# Reading antibody mutations against a 4Fe-4S binding protein

The target is a 4Fe-4S binding protein from Bacillota, or possibly one domain of it. The site consists largely of loops, with some helix and strand, and mixes hydrophobic side chains, charged groups and exposed backbone.

Target sequence: MAYSISDRCNGCGACKLLCPVSAIDGERKELHQINDLRCINCGVCGRICAQEAVFDEKGQLCSRIPRKQWALPVIDPPSCSACSMCVEICGKHALSISMPTFPGDLQVYAILSDQKACVGCGLCDLICPLGAITMEVPS

The binder is an antibody Fv with a heavy chain (HC) and a light chain (LC).

Starting design: VH: EVQLVQSGAEVKKPGSSVKVSCKASGYTFTSYLMHWVRQAPGQGLEWIGEIFPLLDAIKYNQKFKDRATLTVDKSTSTAYMELSSLRSEDTAVYYCARQDGGYYEGGFAVWGQGTLVTVSS VL: DIQMTQSPSSVSASVGDRVTITCKASQSIYEYLAWYQQKPGKSPKLLIYKANALDSGVPSRFSDSGSGTDFTLTISSLQPEDFATYFCQQSLLRPYTFGGGTKVEIK

Structure prediction before any mutation:
Amino acid sequence: MAYSISDRCNGCGACKLLCPVSAIDGERKELHQINDLRCINCGVCGRICAQEAVFDEKGQLCSRIPRKQWALPVIDPPSCSACSMCVEICGKHALSISMPTFPGDLQVYAILSDQKACVGCGLCDLICPLGAITMEVPS
Amino acid sequence: EVQLVQSGAEVKKPGSSVKVSCKASGYTFTSYLMHWVRQAPGQGLEWIGEIFPLLDAIKYNQKFKDRATLTVDKSTSTAYMELSSLRSEDTAVYYCARQDGGYYEGGFAVWGQGTLVTVSS
Amino acid sequence: DIQMTQSPSSVSASVGDRVTITCKASQSIYEYLAWYQQKPGKSPKLLIYKANALDSGVPSRFSDSGSGTDFTLTISSLQPEDFATYFCQQSLLRPYTFGGGTKVEIK
């Protein structure tokens, strides 16, 4: 089962805007719907919903969580090969590769360059072939 | 109803390989992490690895990286775990398990029934 | 690898007793801990995930507490069907690792 949206939805569109895989459809002020074939069960839509209209894959009501408490990717630079797979999978464009400090500098790595864009979905951790990324909740 | 149904028990000789299947039903197979875990008789649980079928993203426990192969067949909603160069200490029940919730936020909520693999000469 | 240490290894208790099982991680795992119940001959069953969320259909007599490195599973009033082995599991860093288990025996 994927996440689902109940008729408590007021159509604000926050969940659609933030969904990292564009799984949510709906027009402004109308009930939004989740495409369960695209949903990756990341929980973003549940964490953002001010109407508490979202049910998780177990049918349980999701609680809104302040965005500052959402997990962020932490990159381990020595483990990273700068392959850019995490940058390419990120639907929110929150990651980039660091700048070389001189021509031919191979000591570049993935960085969380736009923390505000990150929605805490964890796709970057999943796709990383070297285990260089861990999702951590800010303390 | 969400179900994971595994292939039957196997008896293998040392040095051979085994491939255990895990047929998923009742949910969108590609949208959930599938894990493989084993349990030797009277022992605890040991994580082998995971696969995210949507991306074919695979992670192995380093202990098994050279001998384990995780694959999926999306058309049949089936996950596979192959373990090669079998030894007597590989005798265990092998489980597939689906992770619920966000990738890092949930637990292994749905388990297959287990497949006993016995390695003996 | 993160080592998970469970105690006690076994406990004998009567129906209605409060049972406490502890799990200690070798480094902080924040709240990324799950608890499983396993009955003889059966697959593990998820009880609690993310250190405080009950899985669907799990009785409310099961709870946990803790964060960081020290976690506790509590069964507030032991029932006959709670006879089983319990495992903790960390889900922060691969390889994901399990505690050694605690066998709960009913007197």

Binder residues carry HC or LC, and numbering runs sequentially along each chain, without an antibody scheme. All structures and outcomes are computed rather than measured, with each effect judged by comparing how predicted interfaces score. Every trial modifies the running best, initially the starting design, and is compared with it.

## Trial 1: LC Tyr49Gln

Q: What happens when glutamine replaces the framework residue LC Tyr49?

A: LC Tyr49Gln is a poorer predicted binder. The tyrosine rests against target Lys58, and glutamine probably offers a less suitable surface for the lysine's hydrocarbon stem. The variant cannot be placed reliably, so its contacts are unknown. Tyrosine stays.

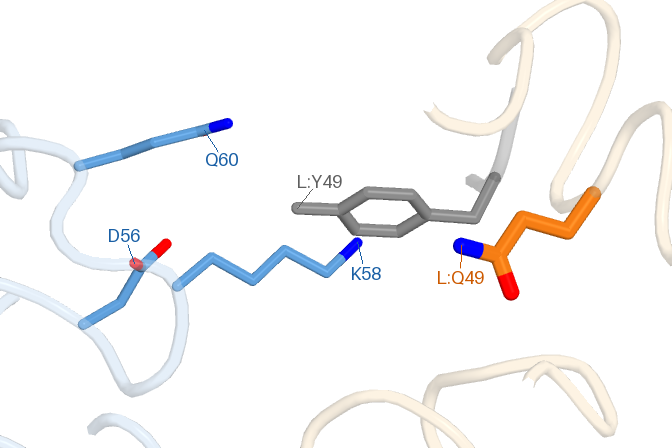
LC Tyr49Gln, with the old side chain in gray, the new one in orange, and target Asp56, Lys58 and Gln60 in blue. Throughout, dashed lines are the polar contacts of just the one model drawn; a bond that most other predictions lack is treated as absent in the text.

## Trial 2: HC Lys59Ile

Q: How does isoleucine compare with HC Lys59 in CDR-H2?

A: HC Lys59Ile gives a poorer predicted binder and is dropped. The lysine hydrogen-bonds to the backbone of target Asp125 and Cys128 while lying against Leu126. Isoleucine's side chain cannot donate hydrogen bonds, a plausible cause, although the variant's binding geometry is uncertain.

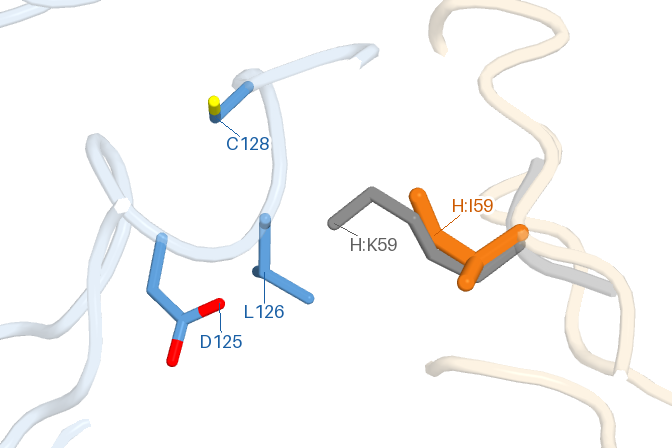
HC Lys59Ile, overlaid on the earlier design's pose, with target Asp125, Leu126 and Cys128.

## Trial 3: LC Asp55Tyr

Q: What if LC Asp55 in CDR-L2 becomes tyrosine?

A: With LC Asp55Tyr, the design is a poorer predicted binder. The aspartate forms a salt bridge with target Lys58. No dependable pose emerges for the variant, so either lost charge or added bulk could be responsible. Aspartate is retained.

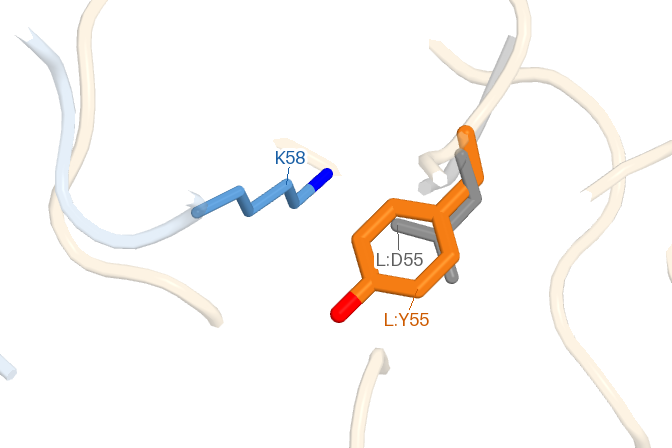
LC Asp55Tyr, superimposed on the earlier design's pose, with target Lys58.

## Trial 4: HC Gly101Thr

Q: What does a threonine side chain do at HC Gly101 in CDR-H3?

A: HC Gly101Thr makes a poorer predicted binder and is set aside. The glycine's backbone hydrogen-bonds to target Glu57. Branched threonine may crowd this spot or restrict the loop's shape, but the modelled complex is too uncertain to tell.

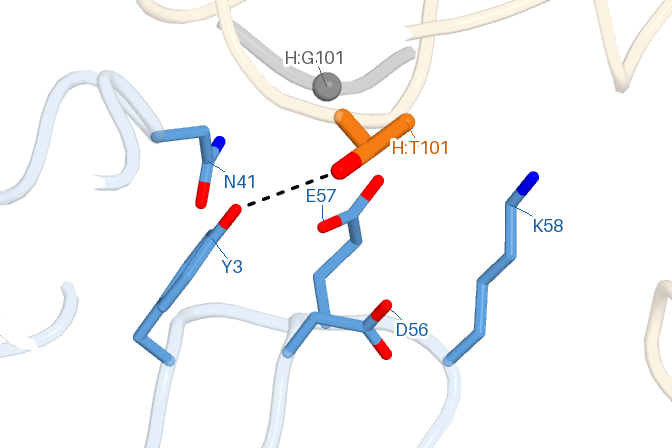
HC Gly101Thr with target Tyr3, Asn41, Asp56, Glu57 and Lys58.

## Trial 5: HC Tyr32Val

Q: How does the design respond when HC Tyr32 in CDR-H1 shrinks to valine?

A: HC Tyr32Val is a comparable predicted binder, so the running best stands. Tyrosine hydrogen-bonds to the backbone of target Met1 and to Asn41, which it also packs against. Valine only grazes Asn41, and HC Gly102 loses its backbone hydrogen bond to that residue. A new salt bridge between HC Asp100 and target Lys58 may compensate.

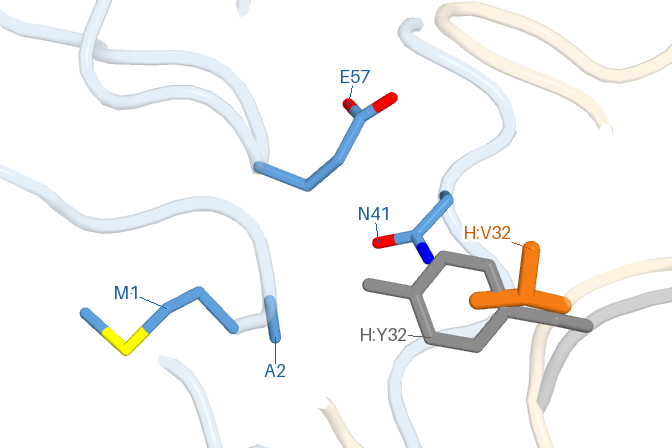
HC Tyr32Val with target Met1, Ala2, Asn41 and Glu57.

## Trial 6: LC Asp55Gln

Q: What follows from putting glutamine in place of LC Asp55?

A: LC Asp55Gln yields a poorer predicted binder and is not kept. There is no trustworthy pose to inspect, but neutral glutamine cannot reproduce the salt bridge to target Lys58. Since tyrosine also falls short here, lost charge is a likelier shared cause than aromatic bulk.

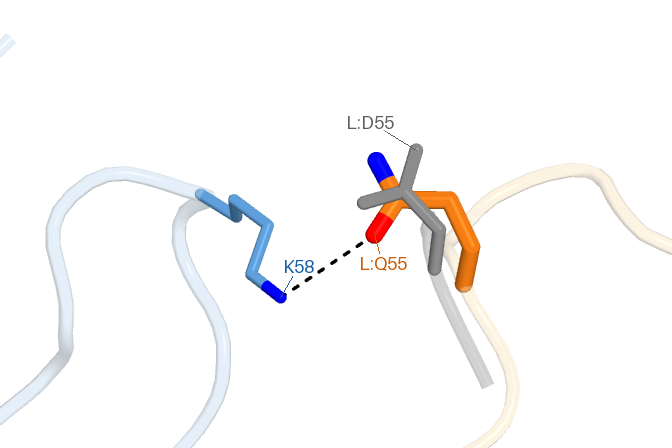
LC Asp55Gln with target Lys58.

## Trial 7: HC Tyr32Leu + LC Tyr30Arg + LC Arg94Lys

Q: What is the joint effect of these mutations in CDR-H1, CDR-L1 and CDR-L3?

A: HC Tyr32Leu + LC Tyr30Arg + LC Arg94Lys is about as good a predicted binder as the running best, which stays. HC Leu32 still touches target Asn41 but lacks the tyrosine's hydrogen bonds. Where LC Tyr30 has no stable contact, arginine forms a salt bridge with target Glu136 and hydrogen-bonds to the Val137 backbone. LC Lys94 hardly reaches target Asp125, giving up the arginine's salt bridge.

Elsewhere, the HC Ser31 hydrogen bond moves from target Cys39 to Asn41, and target Lys58 switches its salt bridge from LC Asp55 to HC Asp100. Gains and losses may cancel.

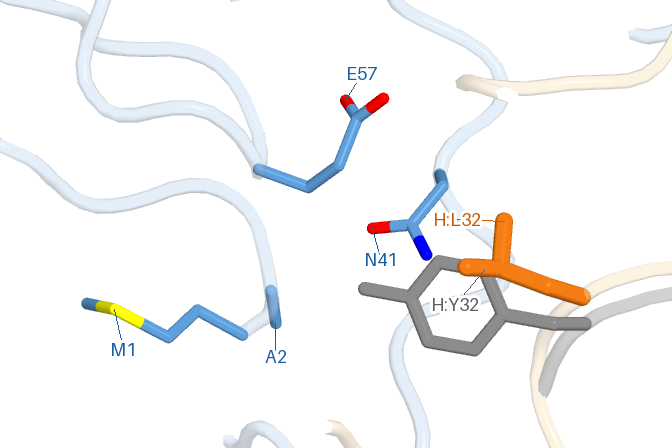
HC Tyr32Leu with target Met1, Ala2, Asn41 and Glu57.

## Trial 8: HC Phe52His + HC Tyr104Phe + HC Glu105Phe

Q: How does a histidine in CDR-H2 fare alongside two phenylalanines in CDR-H3?

A: HC Phe52His + HC Tyr104Phe + HC Glu105Phe is a poorer predicted binder, and none of it carries forward. In the running best, HC Phe52 lies against target Ile40 and Leu126. HC Tyr104 contacts target Ala71 and Met135 and hydrogen-bonds to the Gly120 backbone, while HC Glu105 pairs with target Arg47. The mutations make a hydrophobic contact more polar and remove a hydroxyl and a charge. With the new pose unresolved, no single change can be blamed.

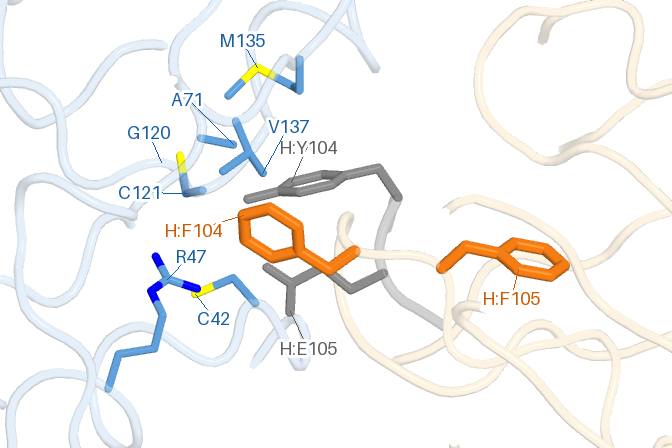
HC Tyr104Phe + HC Glu105Phe with target residues including Arg47, Ala71, Gly120 and Met135.

## Trial 9: LC Leu92Tyr

Q: What happens when tyrosine replaces LC Leu92 in CDR-L3?

A: LC Leu92Tyr is a better predicted binder and becomes the running best. Leucine merely brushes target Met135, whereas tyrosine lies against Thr134 and Glu136 and hydrogen-bonds to the latter. A longer side chain with a polar tip appears to suit this strand.

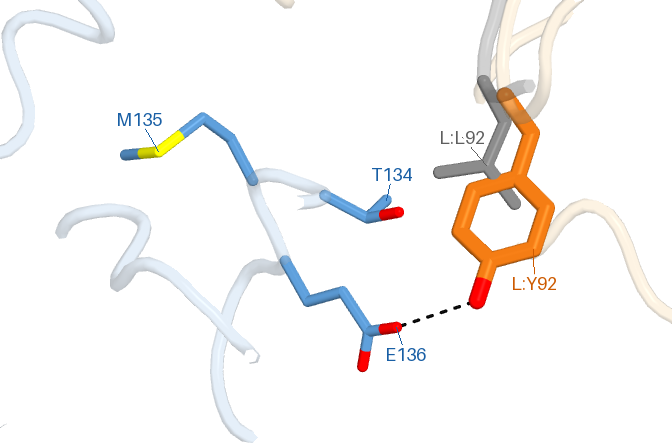
LC Leu92Tyr with target Thr134, Met135 and Glu136.

## Trial 10: HC Ser31Lys + LC Glu31Trp + LC Asp55Glu

Q: What comes of enlarging side chains in CDR-H1, CDR-L1 and CDR-L2 together?

A: HC Ser31Lys + LC Glu31Trp + LC Asp55Glu produces a better predicted binder, and all three carry forward. HC Lys31 keeps the serine's hydrogen bond to the target Cys39 backbone and also reaches the backbone of Asp36 and Leu37. LC Trp31 settles against target Ile65, where glutamate has no lasting contact. LC Glu55 preserves the salt bridge to target Lys58 and adds packing.

Meanwhile, HC Lys59 gains contact with target Leu126, and LC Tyr30 with target Val137. LC Tyr92 trades its packing against target Thr134 and its hydrogen bond to Glu136 for a bond to the Val137 backbone. Any of the three mutations could contribute to the gain.

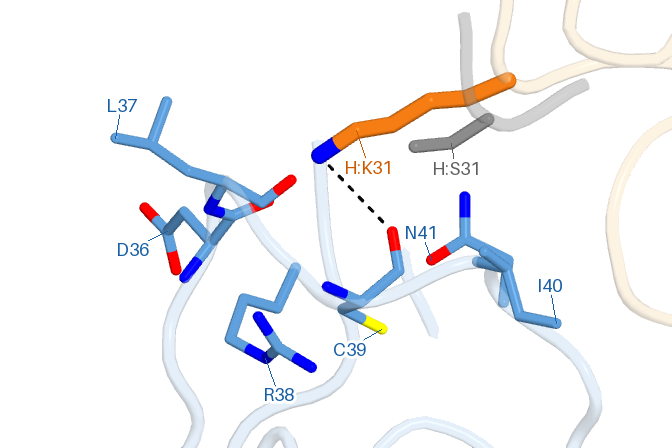
HC Ser31Lys with the target loop from Asp36 to Asn41.

## Trial 11: HC Tyr103Phe

Q: What does removing the hydroxyl from HC Tyr103 in CDR-H3 do?

A: HC Tyr103Phe makes a better predicted binder and joins the running best. Tyrosine hydrogen-bonds to target Asp125 and contacts Asp125, Leu126 and Met135. Phenylalanine instead sits among Ile40, Cys42 and Leu126, nonpolar surroundings that probably favor a bare ring.

HC Tyr104 also picks up target Gly122, and HC Tyr32 meets target Glu57. In exchange, HC Leu33 loses contact with target Leu126, and HC Gly102 loses its backbone bond to target Asn41.

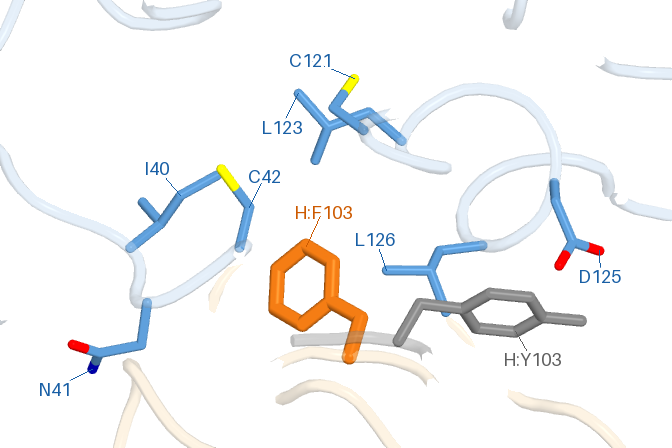
HC Tyr103Phe with target residues including Ile40, Cys42, Asp125 and Leu126.

## Trial 12: HC Tyr104Ser

Q: What if the neighboring HC Tyr104 becomes serine?

A: HC Tyr104Ser leaves a similar predicted binder and is not adopted. Tyrosine packs against target Gly122 and Met135 and hydrogen-bonds to Asp125 and the Gly122 backbone. Serine holds no consistent contact, and HC Tyr32 parts from target Glu57. Other residues may make up the difference: HC Leu33 regains target Leu126, HC Gly102 regains target Asn41, and HC Asp100 forms a salt bridge with target Lys58.

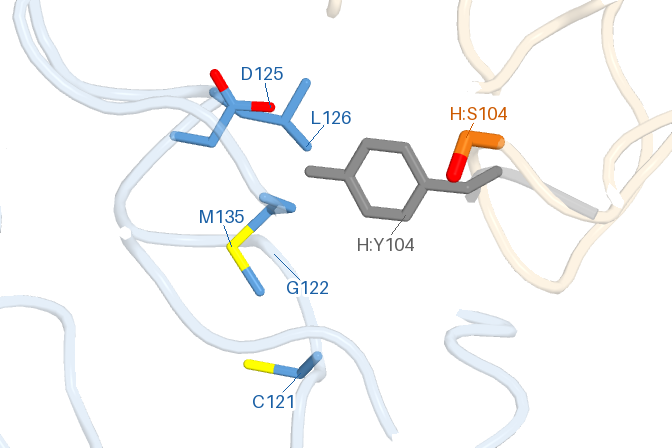
HC Tyr104Ser with target Cys121, Gly122, Asp125, Leu126 and Met135.

## Trial 13: LC Leu54Thr

Q: How does threonine compare with LC Leu54 in CDR-L2?

A: As a predicted binder, LC Leu54Thr is roughly level with the running best, so leucine stays. The leucine's backbone hydrogen-bonds to target Gln60, which threonine only skims. That bond seems to contribute little.

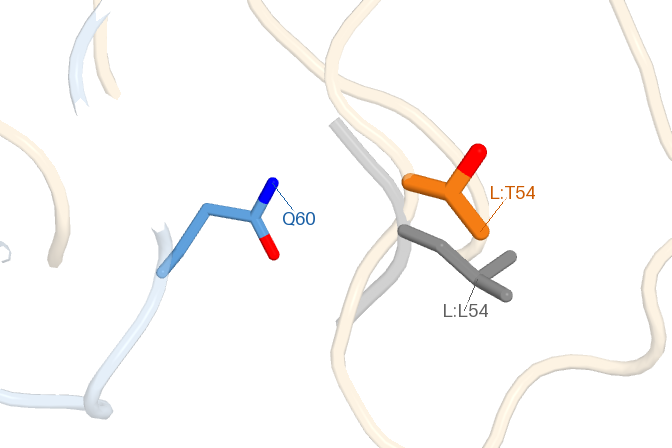
LC Leu54Thr with target Gln60.

## Trial 14: LC Tyr92Leu

Q: With other mutations now in place, what happens if LC Tyr92 returns to leucine?

A: LC Tyr92Leu is a far poorer predicted binder, and tyrosine remains. Packing against target Glu136 and the hydrogen bond to the Val137 backbone give way to glancing contact with Met135 and Val137. LC Tyr49 and LC Glu55 also stop packing against target Lys58. Together with trial 9, this suggests that LC Tyr92 helps anchor the light chain.

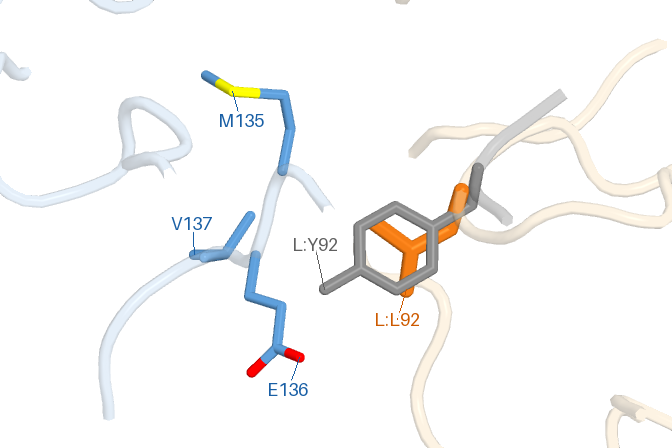
LC Tyr92Leu with target Met135, Glu136 and Val137.

## Trial 15: LC Ala53Thr

Q: What is the effect of changing LC Ala53 in CDR-L2 to threonine?

A: LC Ala53Thr gives much the same predicted binder, leaving the running best unchanged. Both residues scarcely touch target Gln60, so the hydroxyl apparently finds no partner. LC Tyr49 and LC Glu55 lose their packing against target Lys58 here too, which suggests that this loss alone does not explain trial 14.

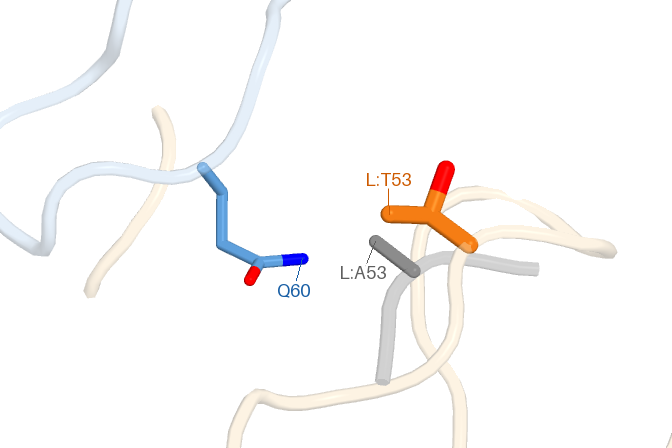
LC Ala53Thr with target Gln60.

## Trial 16: HC Tyr104Phe

Q: What does removing the hydroxyl from HC Tyr104 do?

A: HC Tyr104Phe is a comparable predicted binder and is not carried forward. The ring contacts target Gly122, Asp125 and Met135 without the tyrosine's hydrogen bonds. Target Lys58 gains a salt bridge with HC Asp100, but comes near the like-charged HC Arg98 and loses packing from LC Tyr49 and LC Glu55. As in trial 12, the tyrosine's hydrogen bonds look dispensable.

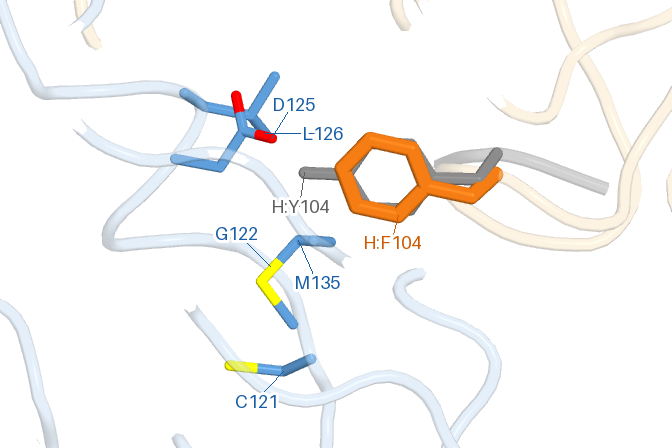
HC Tyr104Phe with target Cys121, Gly122, Asp125, Leu126 and Met135.

## The overall best

The design from trial 11 is a far better predicted binder than the start, and its interface is modelled with confidence. It carries HC Ser31Lys + HC Tyr103Phe + LC Glu31Trp + LC Asp55Glu + LC Leu92Tyr.

Final design: VH: EVQLVQSGAEVKKPGSSVKVSCKASGYTFTKYLMHWVRQAPGQGLEWIGEIFPLLDAIKYNQKFKDRATLTVDKSTSTAYMELSSLRSEDTAVYYCARQDGGFYEGGFAVWGQGTLVTVSS VL: DIQMTQSPSSVSASVGDRVTITCKASQSIYWYLAWYQQKPGKSPKLLIYKANALESGVPSRFSDSGSGTDFTLTISSLQPEDFATYFCQQSYLRPYTFGGGTKVEIK

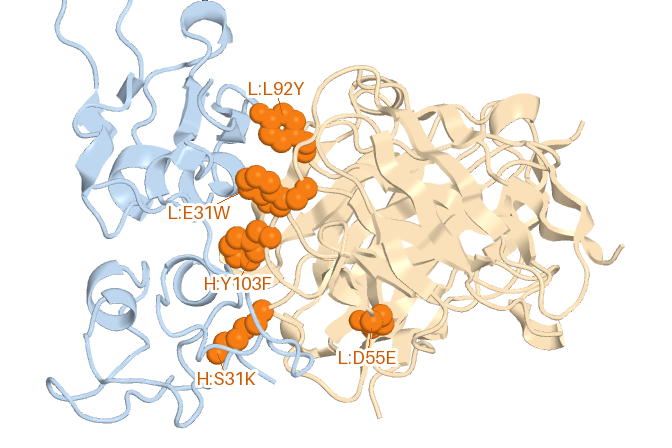
The whole final complex, with the target in pale blue, the binder in pale orange and side chains that differ from the start as orange spheres.

## What this target wants

The predictions most clearly favor two aromatic residues matched to their surroundings: LC Tyr92, which packs and hydrogen-bonds along target Glu136 and Val137, and HC Phe103, whose nonpolar ring meets target Ile40, Cys42 and Leu126. Near target Lys58, they favor LC Tyr49 and an acidic side chain at LC position 55. They also favor HC Lys59 against exposed target backbone and HC Gly101 beside target Glu57. HC Lys31, LC Trp31 and LC Glu55 are supported only as a group.

HC positions 32 and 104 and LC positions 53 and 54 tolerate the substitutions tried, without predicted gain. The changes to avoid are leucine at LC position 92, a neutral residue at LC position 55, glutamine at LC position 49, isoleucine at HC position 59, threonine at HC position 101, and the combination HC Phe52His + HC Tyr104Phe + HC Glu105Phe.